# Designing a minibinder against an MmcQ-like protein

The target is an MmcQ-like protein from the Bacteroidota/Chlorobiota group: MNIEELREFCLSLKASEESFPFDDNILVFSVKGKMFCLVNITKYEFINIKCDPEEAVELREQYAEVTPGWHMNKKHWNSVQINGKISDKLLRKWIFNSYELVVKRLPKKVQEELF

The starting binder is a helical, 73-residue minibinder: QDALEELIDADDDDGDEAKEQIAFFYRYLRDENRDRPEYEPLFRIMEEKLFEGDYDAAAIYLALLVALIRAER

Here is the predicted structure of the unmutated complex.
């Protein structure tokens, strides 16, 4: 998955937005101000995504490409390498799961406005 | 071991965007600018505010640091 495909998929999710909050390197995808995917586009080696804490540990054990979230809360975030070993289908599934985790934490009224 | 890193890693409050974004960018910018001693006072103040849970104050100093970095070429 290249950066253009990543951007297209993340931005296809309802109410998602992209930003460079602090420099030209770190691209953040958010929904209603809550991050669900973060990537260094200059190096483009891995993405940070939210994950259910129990599943996050299981995925790190199952996939060498999955590690504790780079500079993130290690309980709730994983880093996933973009080196071709993780399929695009699986990457999209995990990004969508991250997006859903963030949406579920939004106020219920806000969630209703999105859908 | 960095006590702030342990605090951030142990936090169960996963819905607070201000916490997550400020903590990430503090760590990221600290690593990207570790050879810039002129920024160290700002990083120390930001670290203090993060330990205090004052993310509004930490965000102000983070924005100042970003402005300083952008002004230098």
């Amino acid at each position: 998955m290249n950066i253009e495909e990543l951007r297209e998929f993340c931005l296809s999710l309802k109410a998602s937005e992209e930003s460079f909050p602090f420099d030209d390197n770190i691209l953040v995808f958010s929904v209603k101000g809550k991050m669900f995917c973060l990537v260094n586009i200059t190096k483009y080696e891995f993405i940070n995504i939210k994950c259910d804490p129990e599943e996050a540990v299981e995925l790190r054990e199952q996939y060498a490409e999955v590690t504790p979230g780079w500079h993130m809360n290690k309980k709730h975030w994983n880093s996933v390498q973009i080196n071709g070993k993780i399929s695009d289908k699986l990457l999209r599934k995990w990004i969508f799961n991250s997006y859903e985790l963030v949406v579920k934490r939004l106020p219920k009224k806000v969630q209703e406005e999105l859908f | 071991q960095d006590a702030l890193e342990e605090l951030i890693d142990a936090d169960d409050d996963d819905g607070d965007e201000a916490k997550e974004q400020i903590a990430f960018f503090y760590r990221y910018l600290r690593d990207e600018n570790r050879d810039r001693p002129e920024y160290e006072p700002l990083f120390r103040i930001m670290e203090e505010k993060l330990f205090e849970g004052d993310y509004d104050a930490a965000a102000i100093y983070l924005a100042l640091l970003v402005a300083l970095i952008r002004a230098e070429r």

The site is built mostly from loops and strands. Target Phe22, Ile26, Met35, Leu38, Trp70, Met72 and Trp77 provide a hydrophobic surface, with His71 and several lysines alongside. The binder lays helix 2 across it, presenting Phe24, Phe25 and Tyr28, while the acidic end of helix 1 meets the target's Asn73–His76 loop. Structures and binding outcomes alike are computational estimates, and none has been measured.

1. With D9S/R27Y, the predicted interface is about as good as the starting one. In helix 1, Ser9 makes a backbone hydrogen bond to target Asn73, which Asp9 only grazed. In helix 2, Tyr27 still rests against target His71 but loses the arginine's hydrogen bond to that residue's backbone. It also removes a positive charge near target Lys74, and salt bridges appear elsewhere, so gains and losses may cancel. Neither mutation is kept.

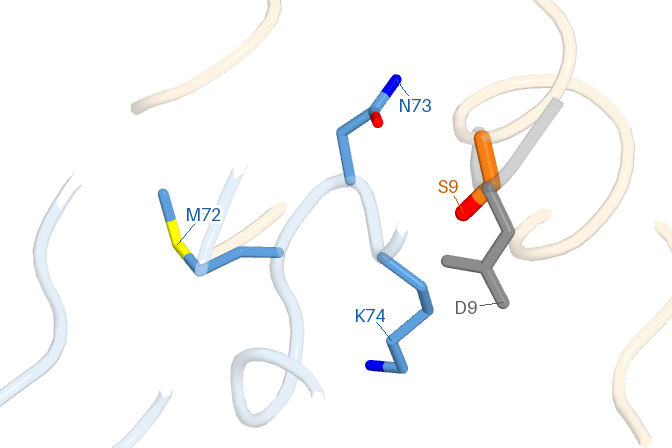
D9S beside target Met72, Asn73 and Lys74, with the old side chain gray, the new one orange and target residues blue. Dashes in these pictures mark polar contacts in a single prediction; a bond that most other predictions lack is treated as absent in the text.

2. E20T is expected to have essentially no effect on affinity. Glu20, in helix 2, forms a salt bridge with target Lys50 and a hydrogen bond with Trp77, whereas threonine simply sits against target Met35 and Trp77. Binder Asp14 now pairs with that lysine, which may compensate. The starting design stays.

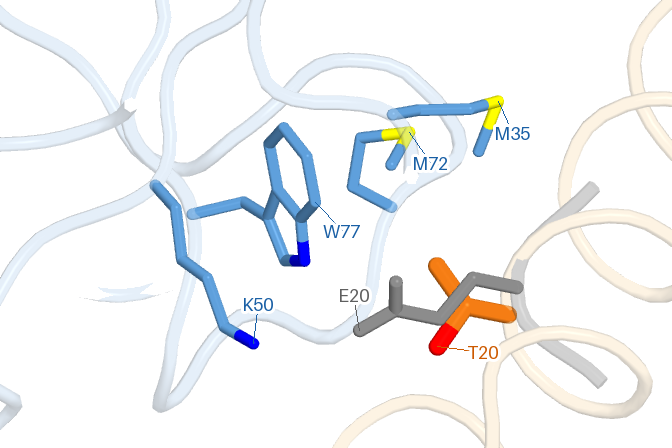
E20T with target Met35, Lys50, Met72 and Trp77.

3. Should the binder carry E17Q/F24I, its affinity is predicted to fall. On helix 2, Glu17 lay along target Gly33, Lys34 and Met35, and Phe24 nestled among target Ile26, Leu38, Trp70, His71 and Met72. The variant cannot be placed reliably and is dropped. Losing either the charge or the ring could be responsible.

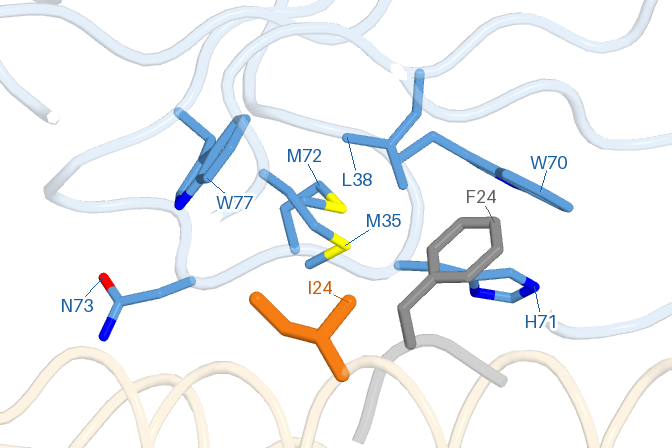
F24I among target Met35, Leu38, Trp70, His71 and Met72.

4. The modelled interface for F24S/F25V is far worse than that of the best design so far. Phe25 covered target Pro21, Phe22 and Ile26, next to the patch occupied by binder Phe24. No dependable binding mode emerges, but replacing both rings with small side chains plausibly removes much of the buried hydrophobic surface.

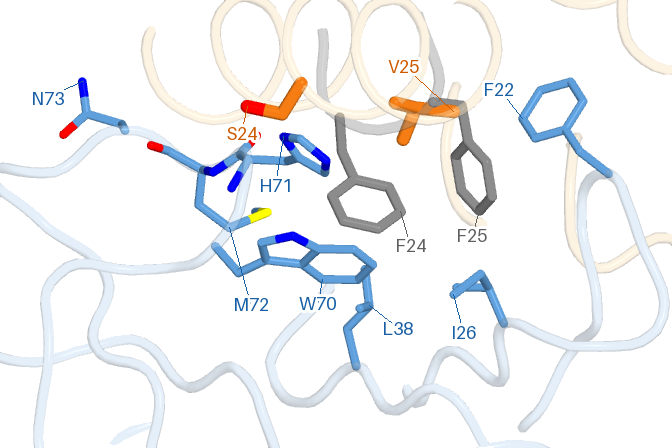
F24S/F25V laid onto the earlier design's pose, near target Phe22, Ile26, Leu38 and Trp70.

5. The predicted effect of A23V/F24L on affinity is strongly detrimental. Ala23, in helix 2, only brushed target His71, and the new contacts are too uncertain to read. Leucine keeps position 24 hydrophobic but lacks a flat aromatic face. That may be the problem, although valine, bulkier than alanine and less comfortable in a helix, could contribute.

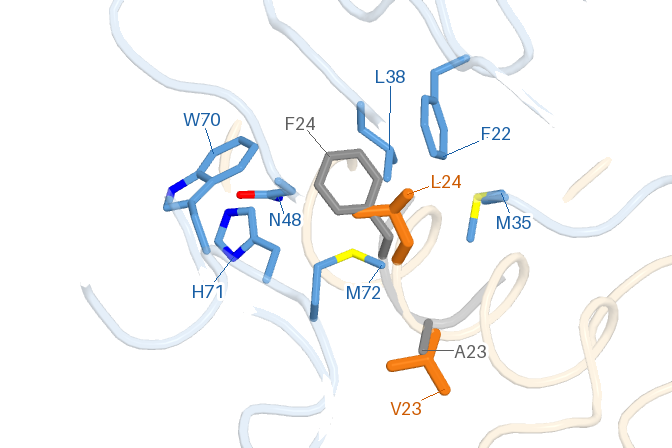
A23V/F24L with target Phe22, Leu38, Trp70, His71 and Met72.

6. If the binder takes D9N/F25I, its affinity is expected to drop. Asp9 had little hold on the target, while Phe25 leaned on target Pro21, Phe22 and Ile26. That makes the branched isoleucine the likelier culprit, but with two mutations and no trustworthy pose, the cause remains open.

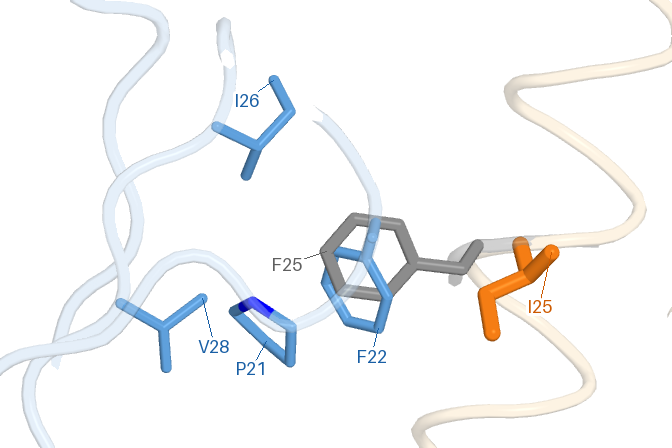
F25I beside target Pro21, Phe22, Ile26 and Val28.

7. For D12L/E20G, the computed interface is roughly level with the best design so far. Leu12, in helix 1, trades the aspartate's salt bridge with target Lys75 for contact with Asn73, and Gly20 makes no lasting contact. Binder Phe24 gains target Phe22, while binder Phe25 and Val66 lose some packing. Both original salt bridges appear dispensable, though the pair is not retained.

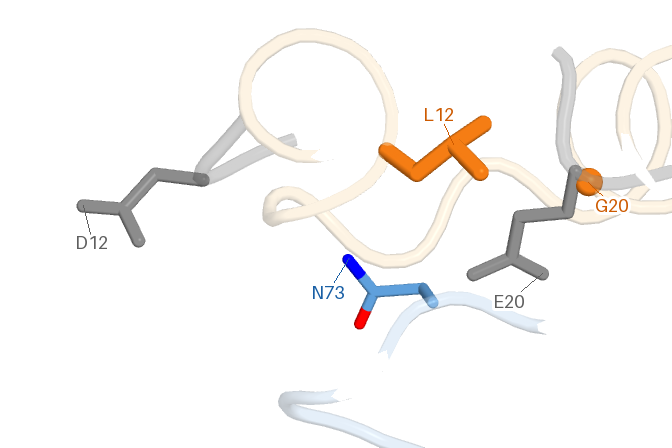
D12L/E20G with target Asn73, the old binder laid onto the new pose.

8. The effect of F24W on affinity is predicted to be harmful. This single mutation shows that position 24 matters in itself. There is no reliable pose to inspect, but the larger indole may fit poorly where phenylalanine sat among target Ile26, Leu38, Trp70, His71 and Met72. Aromatic character alone seems insufficient.

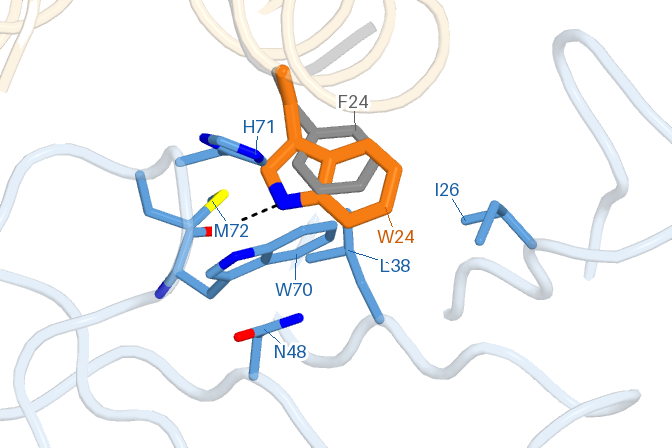
F24W among target Ile26, Leu38, Asn48, Trp70, His71 and Met72.

9. With A10N/F24V in the binder, predicted affinity falls. Ala10, in helix 1, had no persistent target contact, whereas Phe24 filled the middle of the site. Valine is probably too short to reach the same partners, though the variant's placement is uncertain and a cost from Asn10 cannot be excluded.

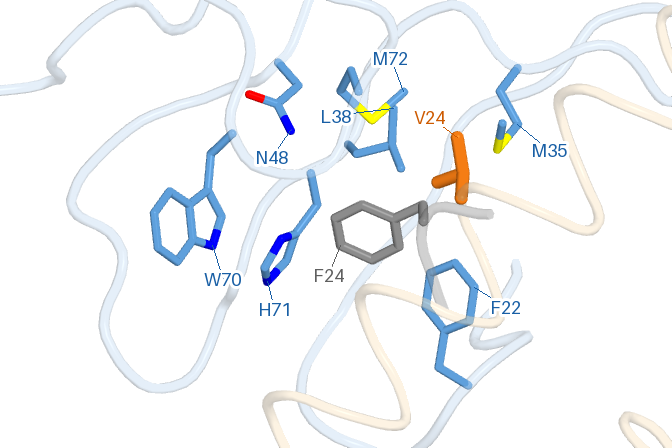
F24V with target Phe22, Met35, Leu38, Trp70 and Met72.

10. The interface predicted for D12G/Q21R is much poorer than that of the best design so far, still the starting one. Gly12 gives up the salt bridge to target Lys75, and Arg21 replaces a helix 2 glutamine tucked against target Pro21, Phe22 and Met35. No convincing pose results. Since design 7 tolerates losing Asp12, suspicion falls on the long, positive arginine, an awkward match for a hydrophobic patch in a lysine-rich site.

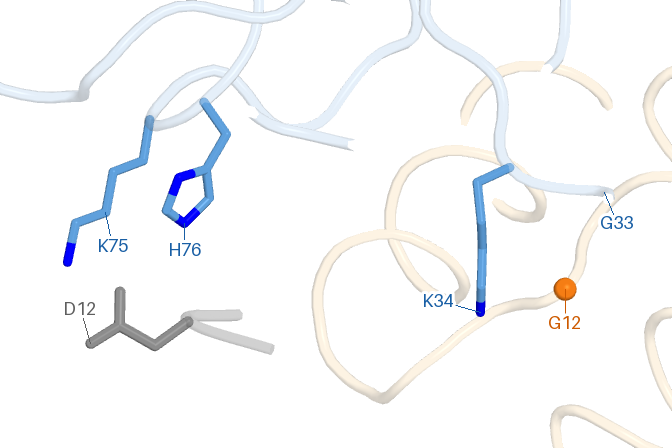
D12G laid onto the earlier design's pose, with target Gly33, Lys34, Lys75 and His76.

11. F25M/L62F should, by the predictions, leave affinity about unchanged. Met25 keeps contact with target Phe22 but not Pro21 or Ile26, and Phe62, in helix 4, loses the leucine's contact with target Phe22. Binder Phe24 and Tyr28 both pick up that ring, perhaps making up the difference. The pair is set aside.

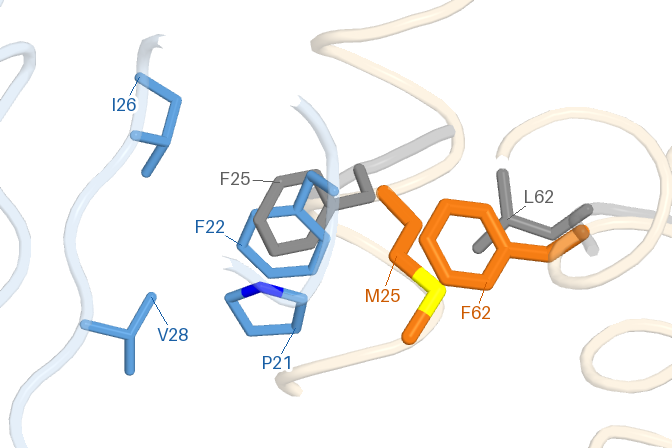
F25M/L62F with target Pro21, Phe22, Ile26 and Val28.

12. Should the binder carry D12G/M46I, its affinity is predicted to rise, and this becomes the best design so far. Gly12 loses the salt bridge to target Lys75 and only skims Asn73 and His76. However, binder Asp9 now hydrogen-bonds to the backbone of target Lys74, and binder Asp13 engages target Asn73 and Lys75. Glycine may let the end of helix 1 settle differently against this loop. Position 46, in helix 3, has no steady target contact before or after but could affect the fold, so neither mutation gets sole credit. The result also adds to the suspicion of Arg21 in design 10.

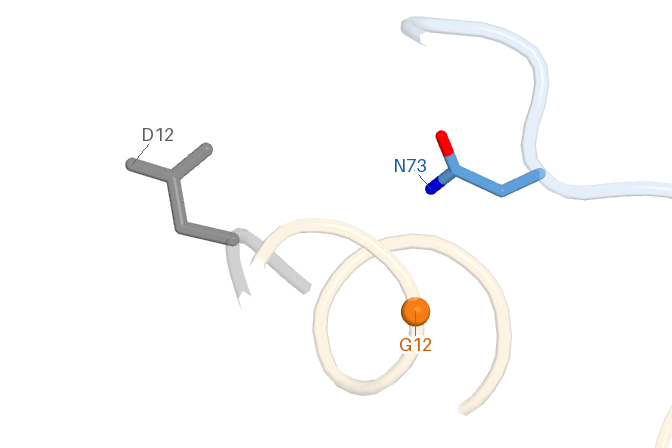
D12G near target Asn73, the old binder laid onto the new pose.

13. With F24I on this new background, the modelled interface is far worse than that of the best design so far. Phe24 here touched target Phe22 as well as Ile26, Leu38, Trp70, His71 and Met72, and the isoleucine variant finds no reliable placement. Unlike design 3, this isolates the mutation. Together with the other replacements, it suggests a pocket matched to the size and flatness of a phenyl ring.

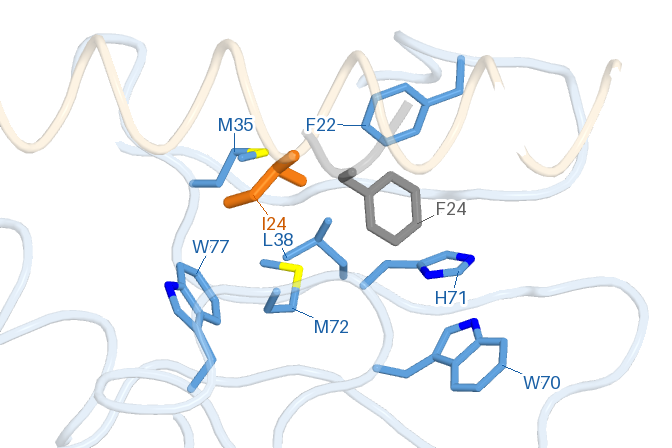
F24I among target Phe22, Met35, Leu38, Trp70, His71 and Met72.

14. The expected effect of E32W on affinity is detrimental. Glu32, in helix 2, had no stable target contact, and tryptophan merely grazes target Asn25. Binder Glu17 even gains a salt bridge to target Lys50, so the contacts do not explain the loss. One possibility is that a large hydrophobic group goes unburied while a useful negative charge disappears.

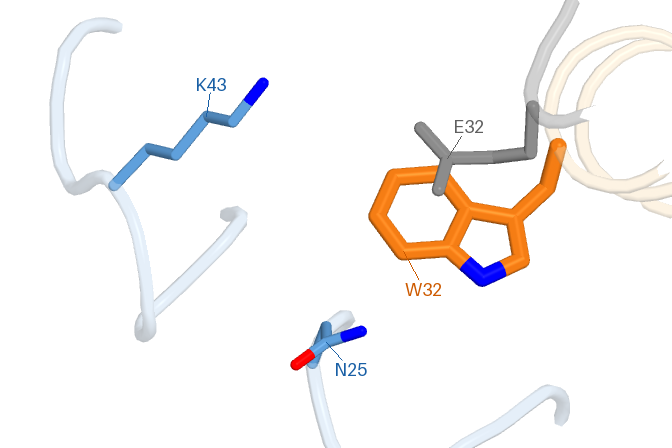
E32W with target Asn25 and Lys43.

15. If the binder takes E20S, its predicted affinity holds steady. Serine gives up the salt bridge to target Lys50 and the packing against Trp77, and scarcely reaches Met35. Binder Glu17 gains contact with target Met35, while the helix 1 contacts acquired in design 12 disappear. Position 20 again looks tolerant, and the glutamate stays.

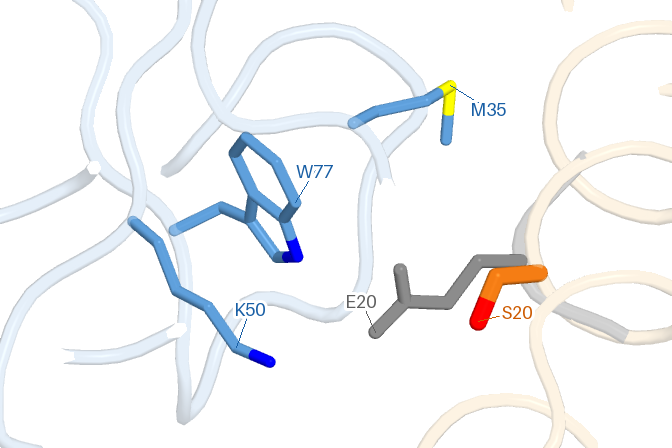
E20S beside target Met35, Lys50 and Trp77.

16. For F25H, the predicted interface is far better than that of the best design so far, and the mutation is kept. Histidine rests against target Phe22 just as phenylalanine did, while binder Asp9 loses its bond to target Lys74 and binder Asp13 its contact with target Lys75. These contacts do not account for the gain. A smaller, more polar ring may suit a partly exposed position while preserving the aromatic contact.

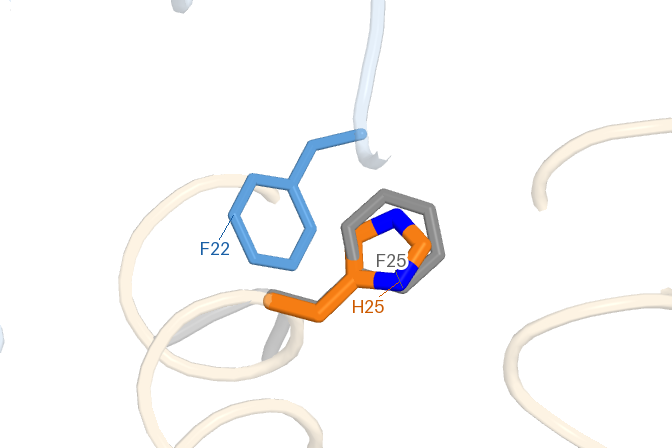
F25H beside target Phe22.

The best design overall carries D12G/F25H/M46I, has a confidently modelled interface and is predicted to bind far better than the start: QDALEELIDADGDDGDEAKEQIAFHYRYLRDENRDRPEYEPLFRIIEEKLFEGDYDAAAIYLALLVALIRAER

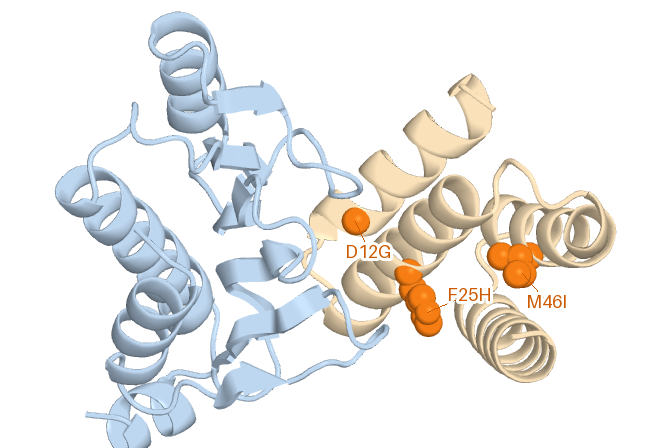
The whole final complex, with the target pale blue, the binder pale orange and the side chains that differ from the start as orange spheres.

The predictions favor a binder that anchors helix 2 with phenylalanine at position 24, among target Phe22, Ile26, Leu38, Trp70, His71 and Met72. Isoleucine and tryptophan each do harm alone, and designs with leucine, valine or serine there also fare worse. At binder position 25, histidine against target Phe22 is much preferred to phenylalanine. Around this core, binder Gln21 lies against target Phe22 and Met35, and binder Glu17 follows target Gly33 to Met35. Binder Tyr28, never varied, hydrogen-bonds to target Asp23 and covers Ile26, Trp70 and His71.

The polar periphery is more forgiving. The salt bridges from binder positions 12 and 20 appear optional, and Gly12 together with Ile46 is favored, with nearby binder aspartates meeting target Asn73. Besides replacing Phe24, the predictions argue against tryptophan at binder position 32 and, more tentatively because they come only in pairs, arginine at 21 and valine or isoleucine at 25.